The site on this HigA family addiction module antidote protein posed a mixed chemical problem. A helix rich in acidic residues lay beside a largely nonpolar, proline-rich loop, so a binder had to offer partners to carboxylates that are costly to strip of water while also covering hydrocarbon surface and exposed backbone.

Target sequence: MSYPAIDNLPPIHPGEMLRDELEALGLSARRFAEHIGVPPNAVTEILKGERRVTAPMALRLGKAFGTDPRYWANLQSIYETKVAHAEIGDAIDAIKPLPHVSKAA

Starting nanobody (VHH): QVQLQESGGGLVQPGGSLRLSCAASGFTFEFRQMNWVRQAPEKGLEWVSAINSGGSSTYYKDSVKGRFTVSRDNAKNTLYLQMNSLKPEDAAQYYCAKHARYNRGEFAYRGQGTQVTVSS

Predicted structure:
């Protein structure tokens, strides 16, 4: 399995997927925030890509959508890894694998 | 229907500059992360830059960092890419793109592109 940060997909903040879900349900950010018991800015800032999805928020999202909360947490992790690679990729690419670090055949 | 129209490409010498524009319609542009991607002949799409909905966070592929600047004007529904210090390896068809879901594995919404050619 390749690292998501080195595939050809851009960094995609979990807020993009949250926006897709709210649009599909016809829910405003404010109504959704009421539903999951958070201030409206916690939702709107995630939707804008300005706030990370923390573990507590991933739990609330998982409950609201009936999904494993790790789906949301993993989206955040993928996003952060891709952003970090875009920032320090030259330094990472310069690291050589240790001798005999290979997959078992 | 999502519509994206790129413009501003052209022929420049190495070290030159271009400013690309992307006019967007058919969705609420100010609510969405936007991306620049490019495709050289016989190659796949390569992500170049991303900018969040409000413009407060920008991201760049390593090979263009420090040379390219992404920006947006949400009042005009327009995305921009300022490309400085252009190199031959930057020559490609450039597209603006709305986000793609990871589970689809591609950029689902992009325009027809604008050609950037870099030659001495």
């Amino acid at each position: 399995m390749s690292y998501p940060a080195i595939d050809n997909l851009p960094p995609i903040h979990p807020g993009e997927m949250l926006r897709d879900e709210l649009e599909a349900l016809g829910l405003s950010a404010r109504r959704f925030a009421e539903h999951i018991g958070v201030p409206p800015n916690a939702v709107t800032e995630i939707l804008k890509g300005e706030r990370r999805v923390t573990a507590p928020m991933a739990l609330r999202l998982g409950k609201a959508f009936g999904t494993d909360p790790r789906y949301w947490a993993n989206l955040q992790s993928i996003y952060e890894t891709k952003v970090a690679h875009a920032e320090i990729g030259d330094a990472i690419d310069a690291i050589k694998p240790l001798p005999h670090v290979s997959k078992a055949a | 229907q999502v519509q994206l129209q790129e413009s501003g490409g052209g022929l420049v010498q190495p070290g030159g500059s271009l400013r690309l524009s992307c006019a967007a319609s058919g969705f609420t542009f100010e609510f969405r992360q936007m991306n620049w991607v490019r495709q050289a002949p016989e190659k796949g799409l390569e992500w170049v830059s991303a900018i969040n909905s409000g413009g407060s966070s920008t991201y760049y592929k390593d090979s263009v960092k420090g040379r390219f600047t992404v920006s947006r004007d949400n009042a005009k529904n327009t995305l921009y890419l300022q490309m400085n210090s252009l190199k031959p390896e930057d020559a490609a068809q450039y597209y603006c793109a709305k986000h793609a879901r990871y589970n689809r594995g591609e950029f689902a919404y992009r325009g027809q592109g604008t050609q950037v050619t870099v030659s001495s």

All structures and binding outcomes described here were computed, and none came from an assay. Residues were numbered sequentially along each chain, without an antibody scheme. In each round, a script made substitutions in the template, the best design up to that point.

## Round 1

The starting design received S53->A/F107->V. In CDR2, S53 had hydrogen-bonded to the backbone of target K48, and in CDR3, F107 had rested on target P10. The binder with this pair was predicted to outbind the template, and replaced it.

A53 lay against target K48, and V107 still met target P10. The pose shifted, bringing binder H99 onto target M17 while binder Y102 left target I12. Smaller side chains may have allowed this resettling, but neither substitution could be credited alone.

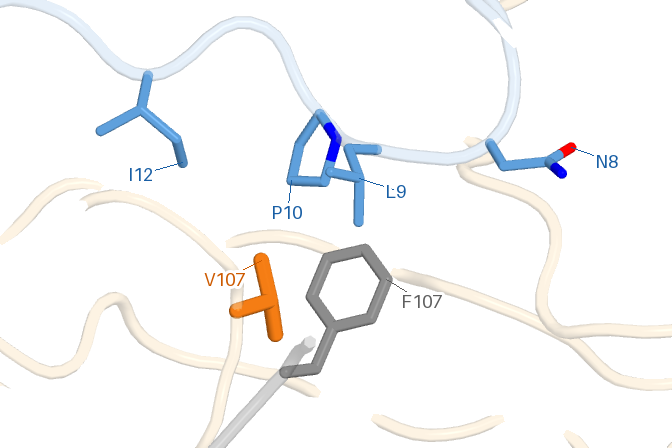
F107->V near target N8, L9, P10 and I12, with the old side chain gray, the new one orange and target residues blue. Throughout, dashed lines are the polar contacts of just the one model drawn; the discussion ignores those that don't recur across predictions.

## Round 2

H99->N/R104->H altered CDR3. H99 had contacted target I12, E16 and M17 and hydrogen-bonded to D20, whereas R104 had no consistent partner. The prediction flagged a large affinity loss.

No reliable pose emerged. Asparagine may have been unable to replace the ring of binder H99, which spanned nonpolar and acidic surface.

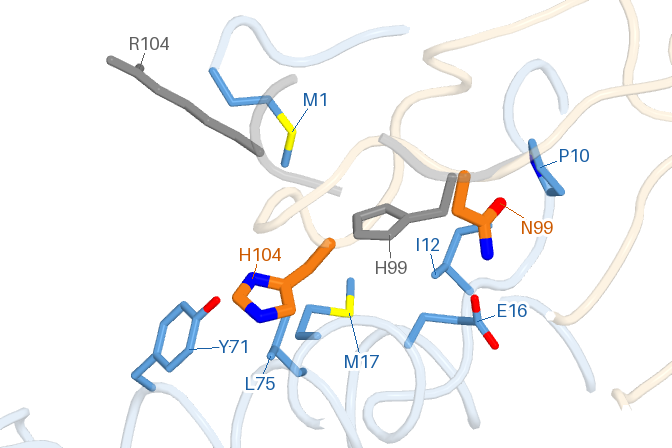
H99->N/R104->H, laid onto the earlier pose, near target I12, E16 and M17.

## Round 3

N52->Q/H99->S changed the same histidine along with N52, which had only grazed target K48, G49 and E50. With these substitutions, affinity was expected to fall sharply.

In a shifted pose, Q52 met target G49, S99 scarcely reached target I12 and E16, and binder R101 lost its salt bridge to target E21. As in round 2, a smaller residue at 99 probably left the site underfilled.

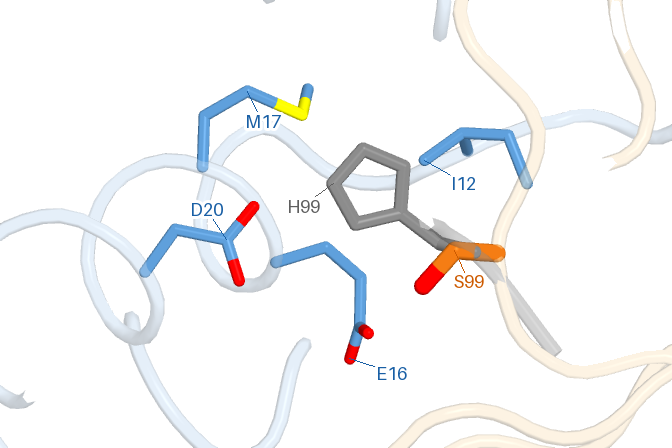
H99->S near target I12, E16, M17 and D20.

## Round 4

R32->Y/G105->Y placed tyrosines in CDR1 and CDR3. R32 had formed salt bridges with target E16, D20 and E23, bonded to the E16 backbone and leaned on R19. G105 had lightly touched target I12 and M17. The variant was predicted to bind far more weakly than the template.

It could not be placed with confidence. A likely cause was the removal of positive charge from the acidic helix's doorstep.

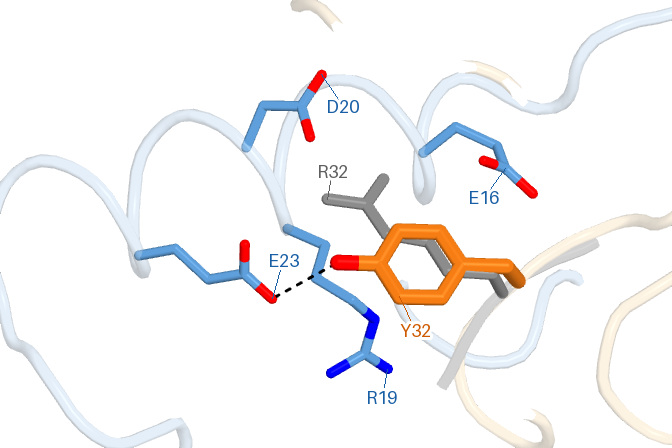
R32->Y near target E16, R19, D20 and E23.

## Round 5

Next came S56->Y/R104->Y/V107->I. S56 had brushed target E50, R104 had lacked a steady contact, and V107 had sat against target P10. The set was flagged for a large loss of computed affinity.

The binding geometry was uncertain, and the sparse original contacts did not explain the result.

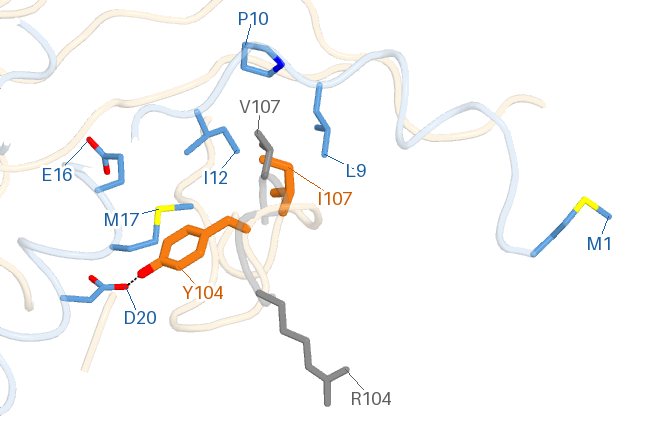
R104->Y/V107->I near target L9, P10, I12, E16 and M17.

## Round 6

R32->L/N52->L/R101->Y replaced three polar side chains. R32 had paired with the acidic helix, N52 had skimmed target K48 to E50, and R101 had lain against target D20 and formed a salt bridge with E21. Affinity was expected to drop steeply.

No dependable complex was obtained. Neutralizing both arginines plausibly left target carboxylates without charge partners.

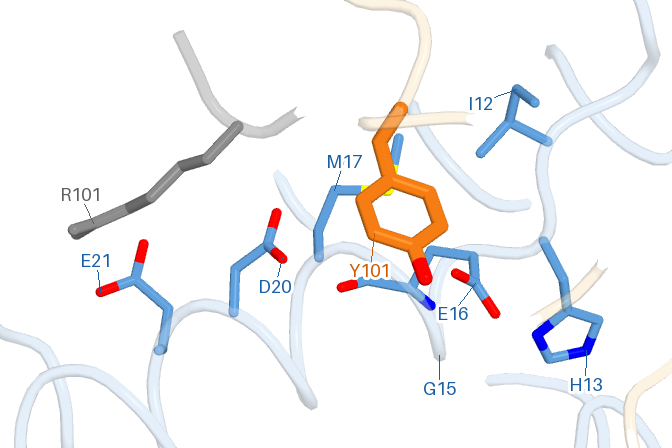
R101->Y, laid onto the earlier pose, near target E16, M17, D20 and E21.

## Round 7

S56->A/E106->R changed two peripheral residues, which had made glancing contact with target E50 and L9, respectively. The resulting binder was predicted to fall far short of the template.

Its pose remained unresolved. The charge reversal might have disturbed CDR3, but the contacts offered no explanation.

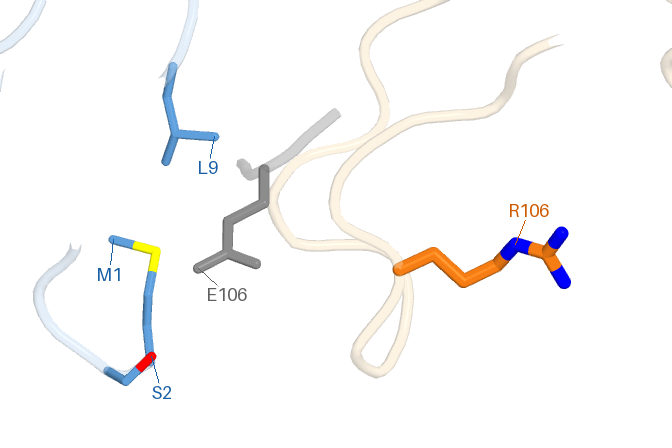
E106->R, laid onto the earlier pose, near target M1, S2 and L9.

## Round 8

R104->H/G105->Y/V107->F lay wholly within CDR3. R104 had held no steady contact, G105 had grazed target I12 and M17, and V107 had rested on target P10. The prediction flagged an affinity gain, and this variant became the template.

In a shifted pose, H104 nestled against target I12, E16 and M17 and hydrogen-bonded to D20. Y105 and F107 covered target L9, and the F107 backbone paired with that of target Y3. Binder F31 gained target T44, L47 and K48, although binder N35 and W47 lost target P10 and P11, respectively.

Histidine, with a flat ring that can also hydrogen-bond, seemed suited to the border between nonpolar and acidic surface. Credit nevertheless belonged to the whole set. R104->H and G105->Y had each appeared in a losing pair, and position 107 had regained its original residue, so their value probably depended on context.

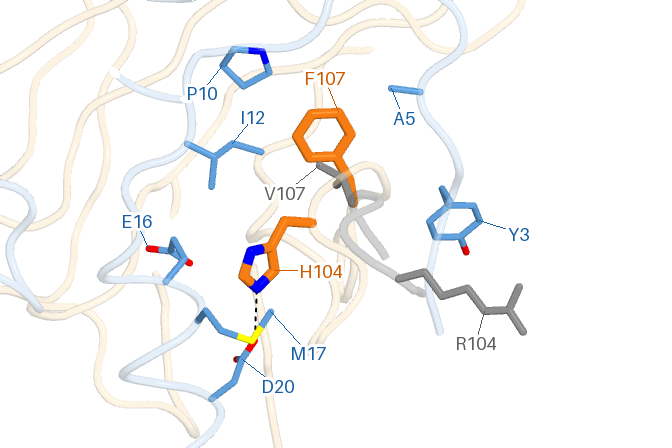
R104->H/V107->F, with the old binder laid onto the new pose, near target Y3, I12, E16, M17 and D20.

## Round 9

The new template received G54->H/Y102->G/F107->H. G54 and F107 had made backbone hydrogen bonds with target K48 and Y3, respectively. Y102 had covered target M17, D20 and E21 and bonded to D20. Under these changes, affinity was expected to decrease greatly.

No convincing pose was found. Glycine at 102 removed a broad ring and may have loosened CDR3, while histidine at 54 may have strained CDR2.

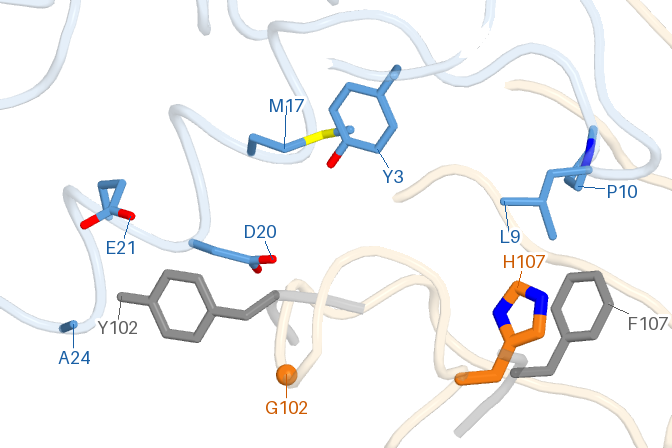
Y102->G/F107->H near target Y3, L9, M17, D20 and E21.

## Round 10

F31->I/G54->W involved two residues near target K48. F31 had lain across target R19, T44, L47 and K48, and G54 had bonded to the target K48 backbone. This binder was predicted to underperform the template by a wide margin.

Its placement was unreliable. Isoleucine may have covered less of the patch than phenylalanine, and position 54 may have needed the small size or flexibility of glycine.

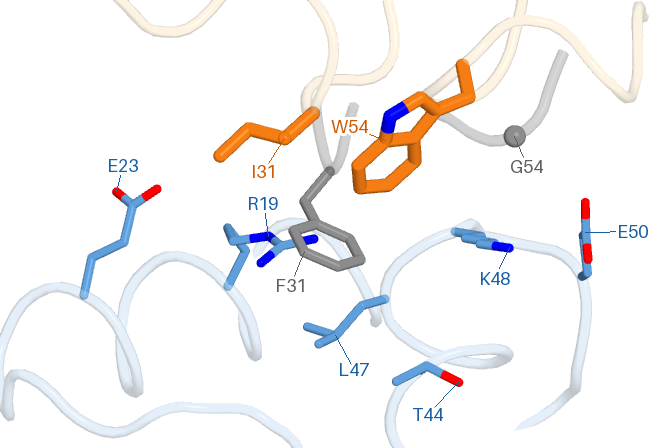
F31->I/G54->W near target R19, T44, L47 and K48.

## Round 11

R32->Y/A100->N exchanged the arginine that bridged target E16, D20 and E23 and an alanine that just reached target S2. The pair was flagged for a large predicted loss of affinity.

No trustworthy pose resulted. The parallel with round 4 pointed toward the shared R32->Y, although neither round isolated it.

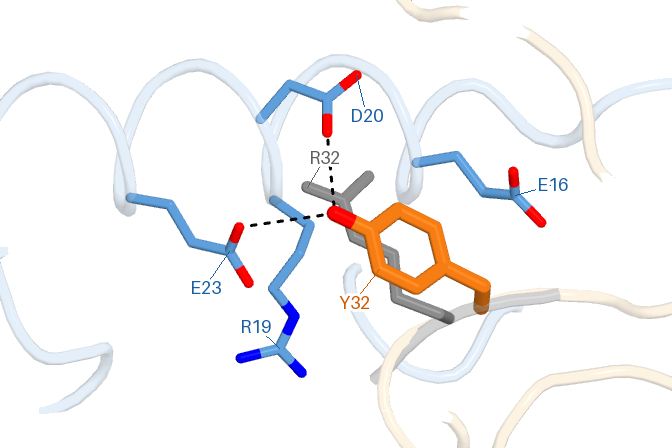
R32->Y beside target E16, R19, D20 and E23.

## Round 12

In R32->H/Y102->R/F107->Y, the outgoing R32 had engaged the acidic cluster, Y102 had covered target M17, D20 and E21, and F107 had met target Y3 and L9. Affinity was expected to decline sharply.

H32 hydrogen-bonded to target E16 without salt bridges, R102 paired with target E21, and Y107 lay on target L9 and P10. The pose moved, and binder F31 left target T44, L47 and K48. The new ion pair and contacts gained elsewhere apparently could not offset these losses.

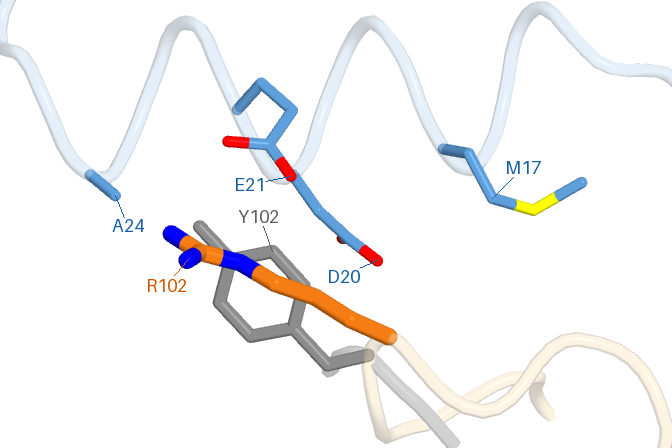
Y102->R near target M17, D20, E21 and A24.

## Round 13

Q33->W/Y105->K/F107->S followed. Q33 had hydrogen-bonded to the backbone of target P11 and, through its own backbone, to target E16. Y105 and F107 had covered target L9, with F107 also bonding to target Y3. The variant was predicted to bind much less well than the template.

It had no well-defined pose. Tryptophan may have crowded a polar position, while lysine and serine offered poorer cover for the target's leucine.

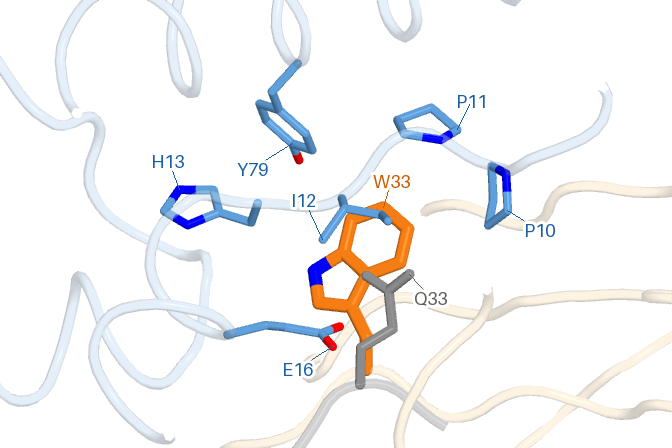
Q33->W near target P10, P11, H13 and E16.

## Round 14

E30->D/R32->K/Y59->M left the net charge unchanged. E30 had grazed target K48, R32 had bridged the acidic cluster, and Y59 had rested on target P11 and hydrogen-bonded to Y79. The calculation flagged a large affinity loss.

The complex could not be modelled reliably. Lysine lacks the broad hydrogen-bonding group of arginine, and methionine lacks a hydroxyl, so either could have contributed.

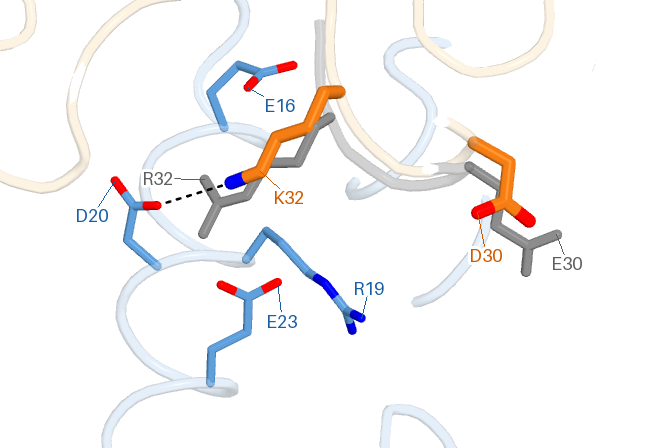
E30->D/R32->K with target E16, R19, D20 and E23.

## Round 15

Y102->R/H104->Y/A108->D altered CDR3. Y102 had contacted target M17, D20 and E21, H104 had met target I12, E16, M17 and D20, and A108 had brushed target M1 and S2. With this set, affinity was expected to decrease, though less severely than in the previous round.

R102 formed a salt bridge with target E21, and Y104 preserved the histidine's contacts. D108 found no steady partner, and binder R110 lost target Y3. The cost may therefore have come from reduced packing at binder positions 102 and 110.

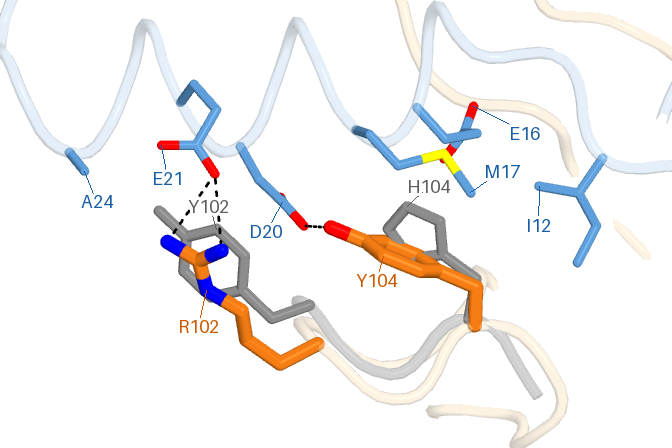
Y102->R/H104->Y near target I12, E16, M17, D20 and E21.

## Round 16

F31->D/Q33->V changed CDR1, where F31 had covered target R19, T44, L47 and K48, and Q33 had bonded to target P11 and E16. The binder carrying both was predicted to be far weaker than the template.

No credible pose emerged. Aspartate was probably a poor match for hydrocarbon surface, and valine could not supply the side-chain hydrogen bond of glutamine.

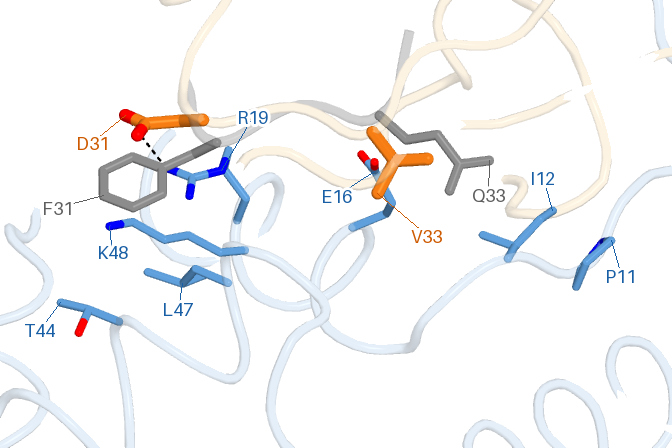
F31->D/Q33->V near target P11, E16, R19, T44, L47 and K48.

## Round 17

R32->K/F107->S replaced the arginine facing target E16, D20 and E23 and the phenylalanine adjoining target Y3 and L9. The pair was flagged for a steep drop in modelled affinity.

The pose was indeterminate. As in round 14, charge alone may have been insufficient at 32, but the lost ring at 107 was also a plausible cause.

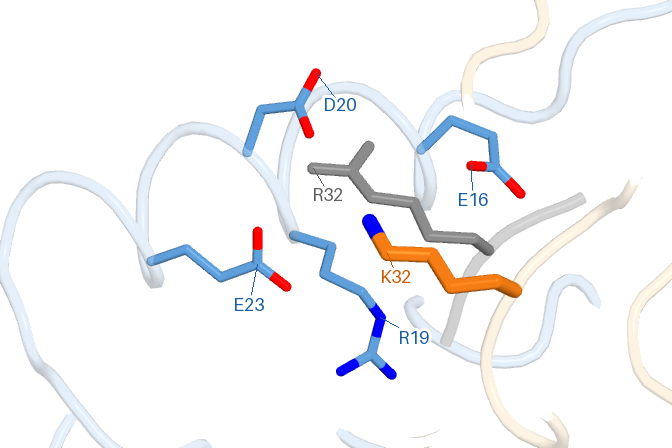
R32->K near target E16, R19, D20 and E23.

## Round 18

R32->N/Y59->M changed the same arginine and the tyrosine that had contacted target P11 and Y79. Affinity was expected to fall markedly.

N32 touched and hydrogen-bonded to target R19, leaving the carboxylates behind. M59 kept target P11 but lost the bond to Y79. Binder S56 gained a bond to target E50, while CDR3 lost contacts with target Y3, P4 and M17. The missing salt bridges probably contributed to the decline.

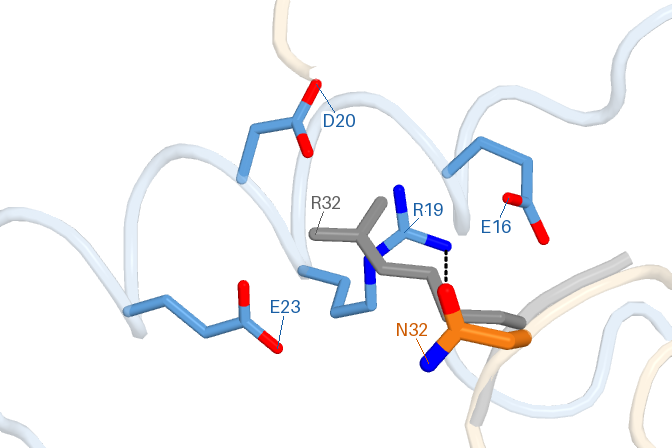
R32->N near target E16, R19, D20 and E23.

## Round 19

R32->K/A53->V/G54->R spanned CDR1 and CDR2. R32 had bridged the acidic cluster, and the backbones of A53 and G54 had bonded to that of target K48. This binder was predicted to lag far behind the template.

It could not be positioned reliably. Besides any cost of lysine at 32, larger CDR2 side chains may have kept the backbones apart.

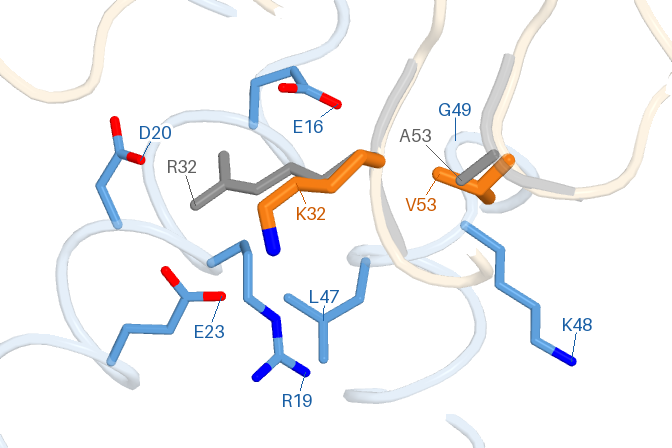
R32->K/A53->V, laid onto the earlier pose, near target E16, D20, E23 and K48.

## The final design and what the predictions favored

The best design overall came from round 8: QVQLQESGGGLVQPGGSLRLSCAASGFTFEFRQMNWVRQAPEKGLEWVSAINAGGSSTYYKDSVKGRFTVSRDNAKNTLYLQMNSLKPEDAAQYYCAKHARYNHYEFAYRGQGTQVTVSS

It differed from the start by S53->A/R104->H/G105->Y and was predicted to bind far better, although its modelled interface carried only moderate confidence.

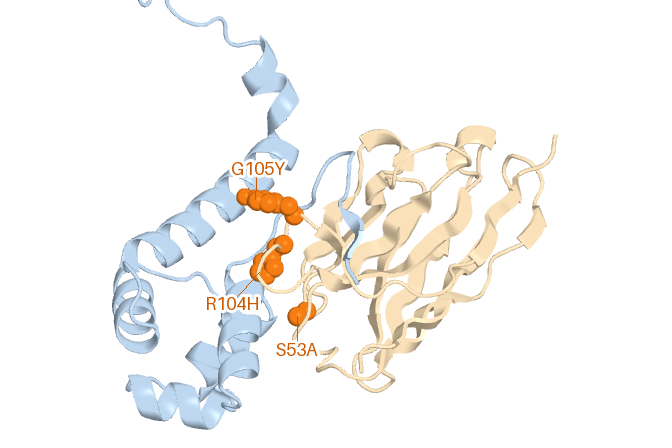
The final complex, with the target pale blue, the binder pale orange and side chains that differ from the start as orange spheres.

The predictions favored arginine at binder position 32, facing target E16, D20 and E23. Every variant that replaced it, even with lysine, fared far worse, although each carried other substitutions too. Its favored neighbors were an aromatic F31 against target R19, T44, L47 and K48, and a polar Q33 reaching the backbone of target P11.

In CDR3, the favored design placed rings capable of hydrogen bonding (H99, Y102 and H104) where target I12 and M17 met the acidic residues, and aromatic Y105 and F107 over target L9. The backbones of binder F107 and Y109 paired with the target's N-terminus. Small residues at binder positions 53 and 54 accompanied backbone bonding to target K48, while binder Y59 linked target P11 and Y79.

Because substitutions always came in groups, these preferences remained inferences. On that footing, the predictions argued against replacing R32 or Q33, removing the rings at 31, 99 or 102, or adding bulk at 54, and they gave no sign that extra positive charge alone would suit this acidic site.